# Side-chain swaps in a nanobody against a DUF2218 domain-containing protein

The target was a DUF2218 domain-containing protein: MPRSEARVATDRPHRYAKQLASHLGRRSETSWDEETGEGRLLFQNGTGSLTAVDGALLLSVESEAEHLDLLEDVVGRHLVRFGTKDELVVEWRRDTGEPGTSQRKAEDAE

The starting nanobody, numbered sequentially along its chain: QVQLVESGGGMVQPGGSLRLSCAASGFTVNSYYMSWVRRAPGKGPEWVSDILDYSGYTWYADSVKGRFTISRDNAKNTLYLQMNSLKPEDTALYYCARLDLDLDSETYHWGQGTQVTVSS

Backbone model:
Amino acid sequence: MPRSEARVATDRPHRYAKQLASHLGRRSETSWDEETGEGRLLFQNGTGSLTAVDGALLLSVESEAEHLDLLEDVVGRHLVRFGTKDELVVEWRRDTGEPGTSQRKAEDAE
Amino acid sequence: QVQLVESGGGMVQPGGSLRLSCAASGFTVNSYYMSWVRRAPGKGPEWVSDILDYSGYTWYADSVKGRFTISRDNAKNTLYLQMNSLKPEDTALYYCARLDLDLDSETYHWGQGTQVTVSS
């Protein structure tokens, strides 16, 4: 299964992960384990994971290749929205060798 | 100033279809997380569907999945809800909403709503 990953530098990885899992959990099946710092996201088109580590939030999405850009945007767009004041930038790296997408407030505004 | 104006509601028989519109002004719909929410008589608000800014990823409540389709027309700055196979339980006041997300909060900007009545 094709996979994409991103490392988002932040002083508050647990806070962002908790908010992301909480918000998406109203619409999709999600989990967040505060003790381990790990979360799982279940989407229509694939799955995602969240891992809070020292200084960063690690993200992954896994789907068929044609859905990777969509899932990258779902996860990354929400983080950018939550992290506007921190000016978060999410840049995805795919295991397919193709370029991943990126999300940031200014680049993605229309 | 942010304004949302819903239209397209009406009375329809079970099994019928309606298309709701939400004309937005003061902002660009493509740049915001948008929702449809409904309030049935005597009940609190029930989330119906979302569409994500930019990519247009969509979500649906289980009660409407397969029957309703959310969409937008960026040229007209308008959000839509296509409602098919309507049931009496879909009777409600339908609101479109813009969601402003923050790390600590979630703020909604609502329209006035458009009434949908499904009855024999």

All structures and outcomes here were computed, and none was measured in an experiment.

## Design 1: Y57L

Computed against the starting design, Y57L came out strongly negative for binding. The tyrosine, in CDR2, had rested against target L70 and V74, and with leucine there was no reliable pose to inspect. Leucine is hydrophobic too, so I suspect this patch needed the reach or flat shape of tyrosine as well.

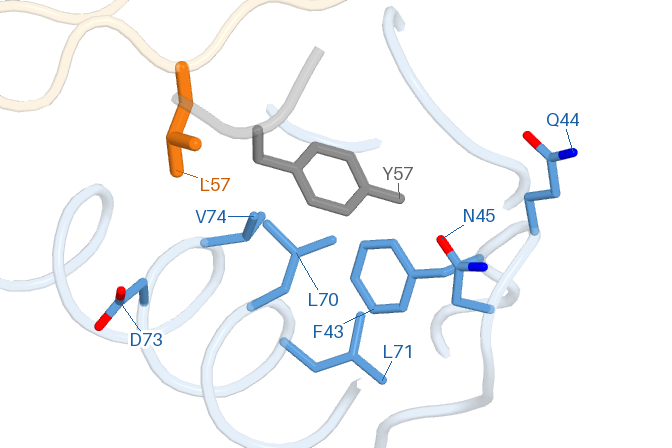
Y57L, with the old side chain in gray, the new one in orange, and target residues including L70 and V74 in blue. Here and below, any dashes link polar atoms that lie close in one sampled model; the description keeps to bonds found in a majority of the models.

## Design 2: L101Y

The way I read the prediction, L101Y was a non-event for binding. At this CDR3 position, tyrosine touched the same target residues as leucine: H23, R81 and F82. Elsewhere, binder Y33, L52 and Y57 lost their packing against target H23, H78 and L70, respectively. The ring apparently fitted at some cost to the surrounding interface, and it was not kept.

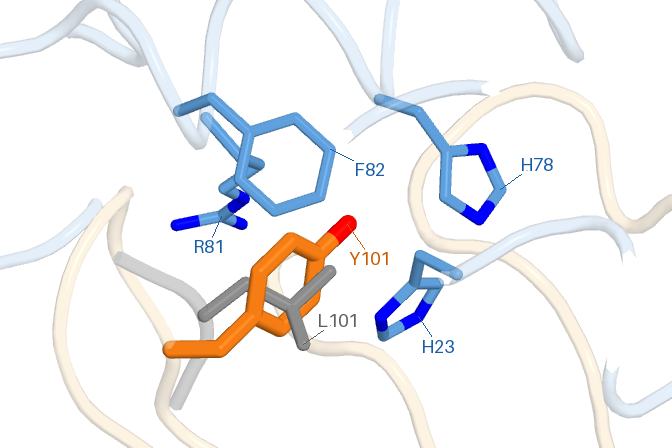
L101Y beside target H23, H78, R81 and F82.

## Design 3: L99D

Swapping in L99D left the nanobody a much weaker predicted binder. This CDR3 leucine had no steady contact with the target, and the variant could not be placed with confidence, so contacts do not explain the loss. A charge here may have disturbed packing that supported the loop.

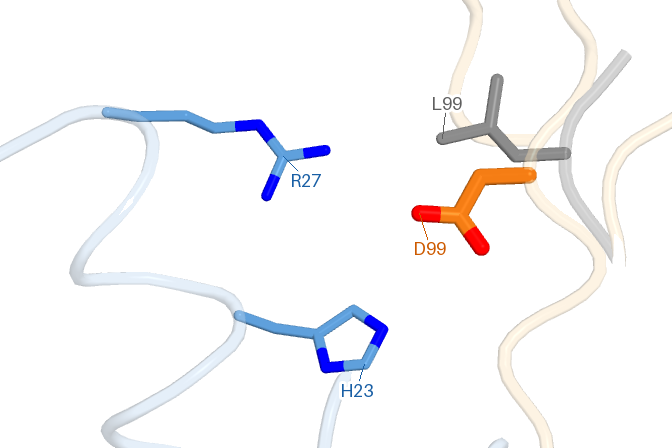
L99D with target H23 and R27.

## Design 4: V29I/S55T

Against the target, the V29I/S55T form was predicted to perform worse than the running best. V29, in CDR1, had made no lasting contact, whereas S55, in CDR2, had sat against target D73 and hydrogen-bonded to it through both backbone and side chain. Either added methyl group could have crowded its surroundings, but the pose was uncertain and the swaps came together, so I could not blame one.

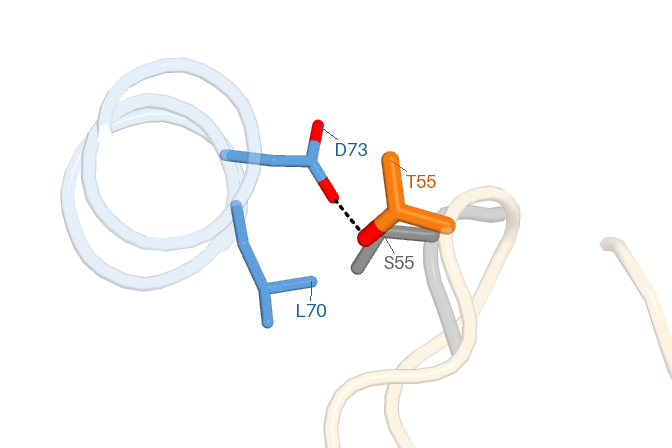
The S55T swap near target L70 and D73.

## Design 5: Y54G

The model said Y54G left the interface about as strong as before. The CDR2 tyrosine had leaned on target R77, while glycine only grazed target D73 and R77. Binder L52 traded contact with target H78 for D73, and binder Y57 gained a hydrogen bond to target N45. Those adjustments may have offset the missing ring. The starting design remained the running best.

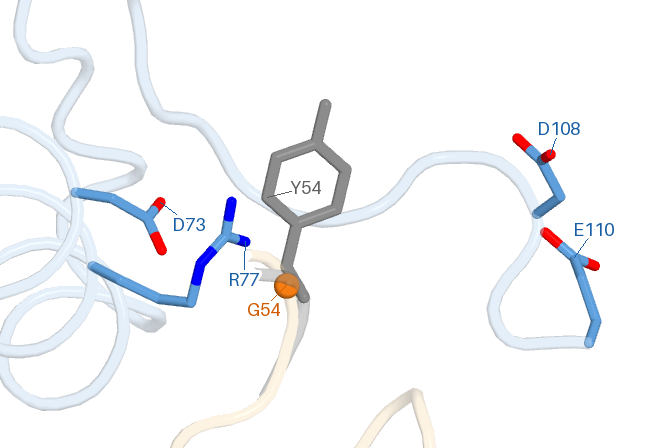
Y54G with target D73, R77, D108 and E110.

## Design 6: S55M/L101Y

Computed against the running best, S55M/L101Y was heavily negative for binding. It removed the serine hydroxyl that bonded to target D73 and enlarged the residue facing target H23, R81 and F82. No dependable pose emerged. Since L101Y alone had been neutral, the trouble presumably lay in the methionine or in the combination.

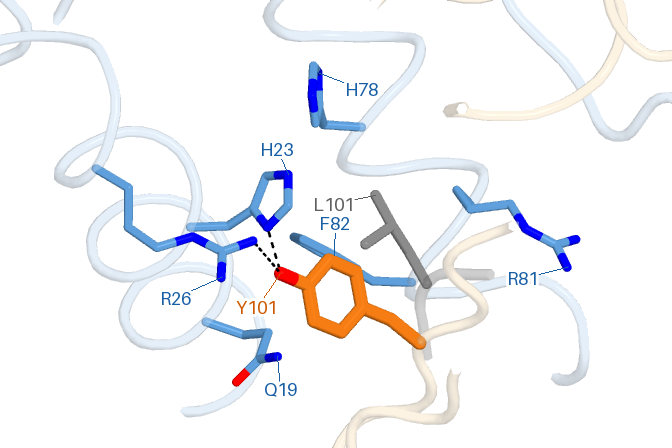
The L101Y swap among target Q19, H23, R26, H78, R81 and F82.

## Design 7: Y54D

As I saw it, Y54D was a large predicted loss for binding. It replaced the ring lying against target R77, and the variant had no convincing pose. Glycine had been tolerated here, so losing the ring seemed an unlikely cause. Although aspartate might have paired with that arginine, my inference is that repulsion from nearby target D73, D108 and E110 mattered more.

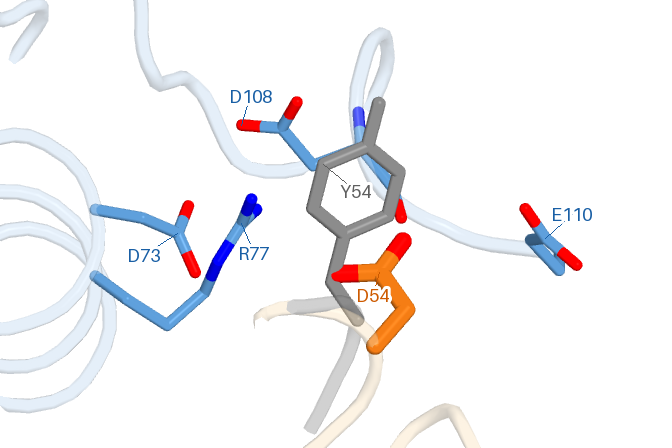
Y54D laid onto the earlier design's pose, with target D73, R77, D108 and E110.

## Design 8: Y57W/D104E

Swapping in Y57W/D104E made for a far weaker binder in the prediction. Binder Y57 had covered target L70 and V74, and D104, in CDR3, had formed a salt bridge with target R15. Tryptophan may have been too bulky, or the longer acid may have misplaced its charge. Without a trustworthy pose or the single swaps, I could not separate the two.

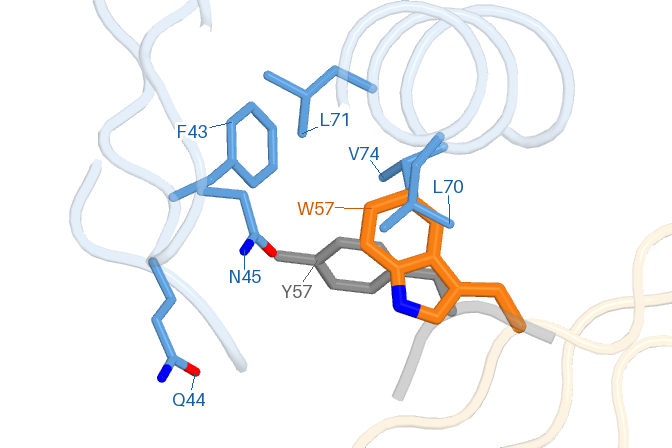
The Y57W swap with target F43, Q44, N45, L70, L71 and V74.

## Design 9: Y57L/E106T

The Y57L/E106T form performed far worse than the running best in the model. E106, in CDR3, had supplied a hydrogen bond to target H23 and a salt bridge to target R26, and a short, neutral threonine could not replace that charge. The pose was again unresolved. Y57L had done similar damage alone, so this said little about E106T.

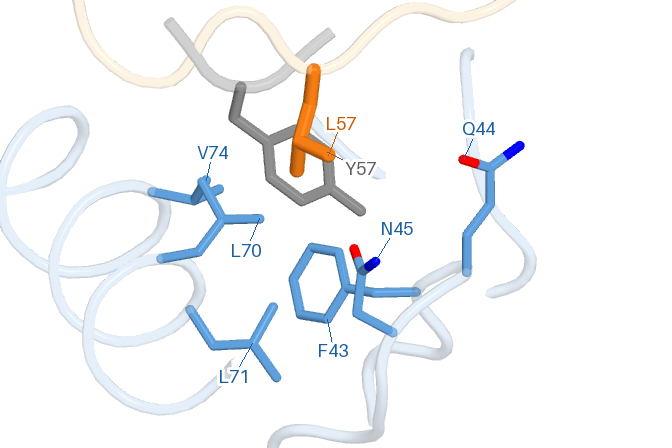
The Y57L swap near target F43, L70, L71 and V74.

## Design 10: T28N

According to the model, T28N left the interface intact and no stronger. The CDR1 threonine had no regular partner on the target, and asparagine merely brushed target A109. Exchanging small polar residues at the rim probably gave little to gain or lose, and the swap was not retained.

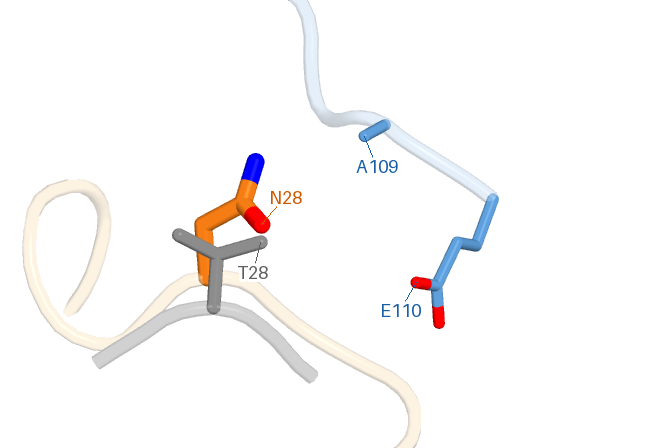
T28N beside target A109 and E110.

## Design 11: S55M

Computed against the running best, still the starting design, S55M was flat for binding. Methionine gave up serine's side-chain hydrogen bond to target D73, kept the backbone one, and spread across target D69, L70 and D73. Binder L103 also picked up target F82. Wider packing seemed to balance the lost bond, and the running best stayed put. Both swaps from design 6 had now been neutral alone, which pointed to their combination as the problem there.

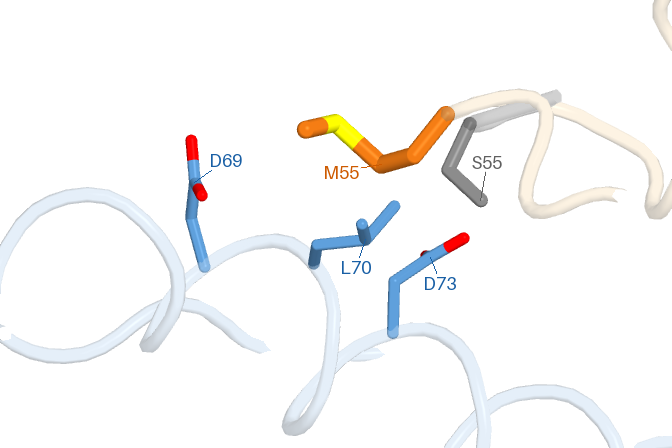
S55M with target D69, L70 and D73.

## Design 12: D53E/S55M

By my reading, D53E/S55M was a predicted gain for binding. In CDR2, E53 kept the aspartate's packing on target R77 and salt bridge to target R81. M55 lay across target D69, L70 and D73 without either of serine's hydrogen bonds. Contact with target F82 passed from binder L101 to L103, and binder E106 lost its hydrogen bond to target H23.

S55M alone had been flat, so D53E made the difference, at least alongside methionine. Perhaps the longer acid held the salt bridge while letting the loop settle more comfortably. Both swaps were carried forward.

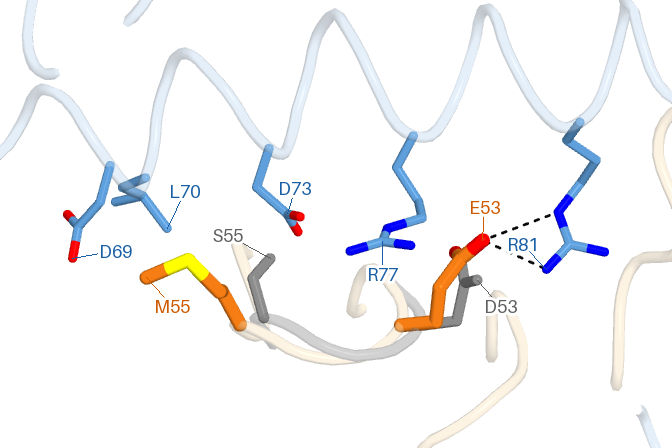
D53E/S55M with target D69, L70, D73, R77 and R81.

## Design 13: L101Y

Swapping L101Y into the new running best gave a stronger predicted binder. Leucine had been touching target H23 in this background, whereas tyrosine lay against target R81 and F82, both natural partners for an aromatic ring. Binder L103 also gained a backbone-to-backbone hydrogen bond with target F82.

This design differed from design 6 only by D53E, suggesting that the longer acid allowed M55 and Y101 to fit at the same time. L101Y was kept.

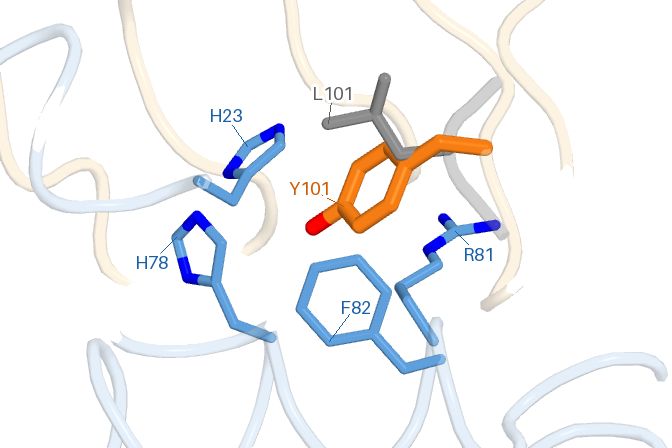
L101Y among target H23, H78, R81 and F82.

## Design 14: L52V

Against the target, the L52V form was predicted to outperform the running best. This CDR2 leucine had contacted target V74, R77 and H78, and valine retained only the last two. Its neighbors gained, however: binder M55 made a backbone hydrogen bond to target D73, binder Y57 reached target L71, and binder W59 reached target L24. A smaller hydrophobic residue probably let the loop sit closer to the target. L52V joined the running best.

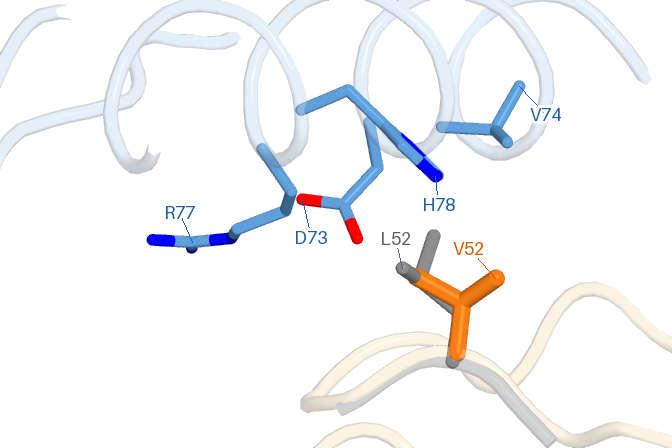
L52V facing target D73, V74, R77 and H78.

## Design 15: L103N

The model said L103N weakened the interface. The CDR3 leucine had nestled among target R15, Y16, Q19 and F82, with a backbone hydrogen bond to R15. Asparagine exchanged all that for a hydrogen bond to target K85.

Around target R81, binder Y33 and L99 gained packing while binder S31 lost its backbone hydrogen bond. Binder Y101 left target H23 and bonded to target Q19. The new contacts apparently did not repay the loss of leucine's nonpolar fit, and the swap was dropped.

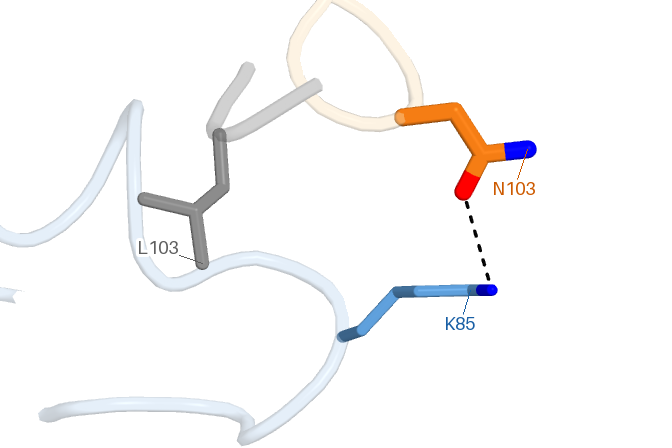
L103N with target K85, the old binder laid onto the new pose.

## Design 16: Y57H

Computed against the running best, Y57H was sharply negative for binding. The tyrosine had by now been touching target F43, L70, L71 and V74 and hydrogen-bonding to the backbone of target Q44. Histidine yielded no credible pose. Being smaller and more polar, it likely could neither cover that patch nor reach the backbone, in keeping with the result for the similarly short leucine.

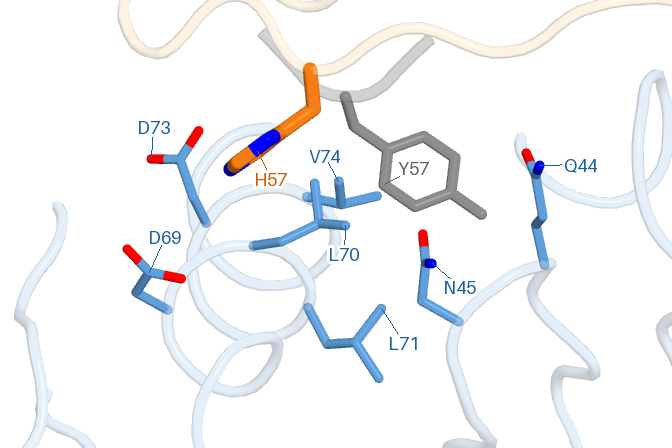
Y57H with target residues including Q44, L70, L71 and V74.

## Design 17: M55S

The way I saw it, the reversion M55S was a major predicted loss for binding. Serine still touched and hydrogen-bonded to target D73, but lacked methionine's backbone bond to it and its reach to target D69 and L70. Binder Y57 also lost target F43, although binder Y54 gained packing on target A106 and binder E106 regained its bond to target H23.

Serine and methionine had been interchangeable in the starting design, so I infer that the other retained swaps depended on methionine's packing. M55 stayed.

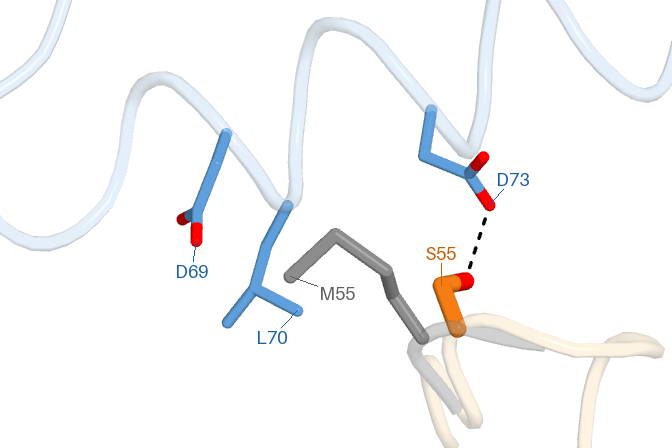
M55S beside target D69, L70 and D73.

## The resulting nanobody

The best design overall was design 14, carrying L52V/D53E/S55M/L101Y. It had a confidently modelled interface and was predicted to bind far better than the start.

Its sequence: QVQLVESGGGMVQPGGSLRLSCAASGFTVNSYYMSWVRRAPGKGPEWVSDIVEYMGYTWYADSVKGRFTISRDNAKNTLYLQMNSLKPEDTALYYCARLDYDLDSETYHWGQGTQVTVSS

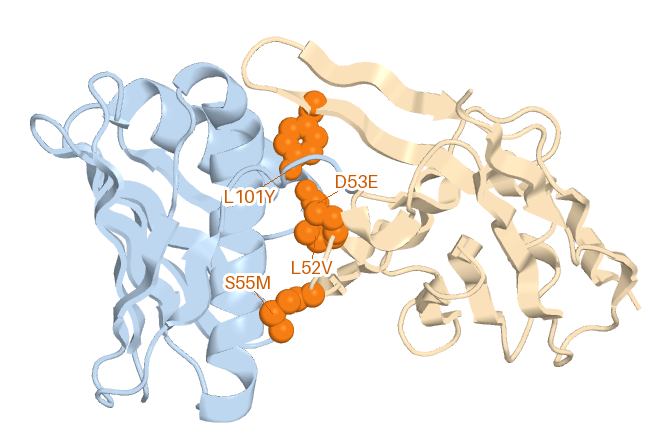
The whole final complex, with the target in pale blue, the binder in pale orange and the L52V/D53E/S55M/L101Y side chains as orange spheres.

## What the predictions favored

In CDR2, the predictions favored close hydrophobic packing. Binder Y57 covered target F43, L70, L71 and V74, with a long, flexible M55 alongside on target D69, L70 and D73. A compact V52 suited target R77 and H78, and binder W59, which was never varied, spanned target L24, R27, V74 and H78. In CDR3, the preference was for an aromatic Y101 against target H23, R81 and F82, and a nonpolar L103 against target R15, Y16, Q19 and F82.

Acidic side chains met the target's arginines: binder D50, E53, D104 and E106 paired with target R27, R81, R15 and R26, respectively. Only at position 53 could the choice of acid be isolated, and glutamate was favored when M55 was present.

The swaps to avoid in the binder were leucine or histidine at 57, aspartate at 54 or 99, and asparagine at 103. The predictions also favored keeping E53, M55 and Y101 as a set, because pairing M55 and Y101 without E53, or returning to serine at 55 in the final design, carried a large computed cost.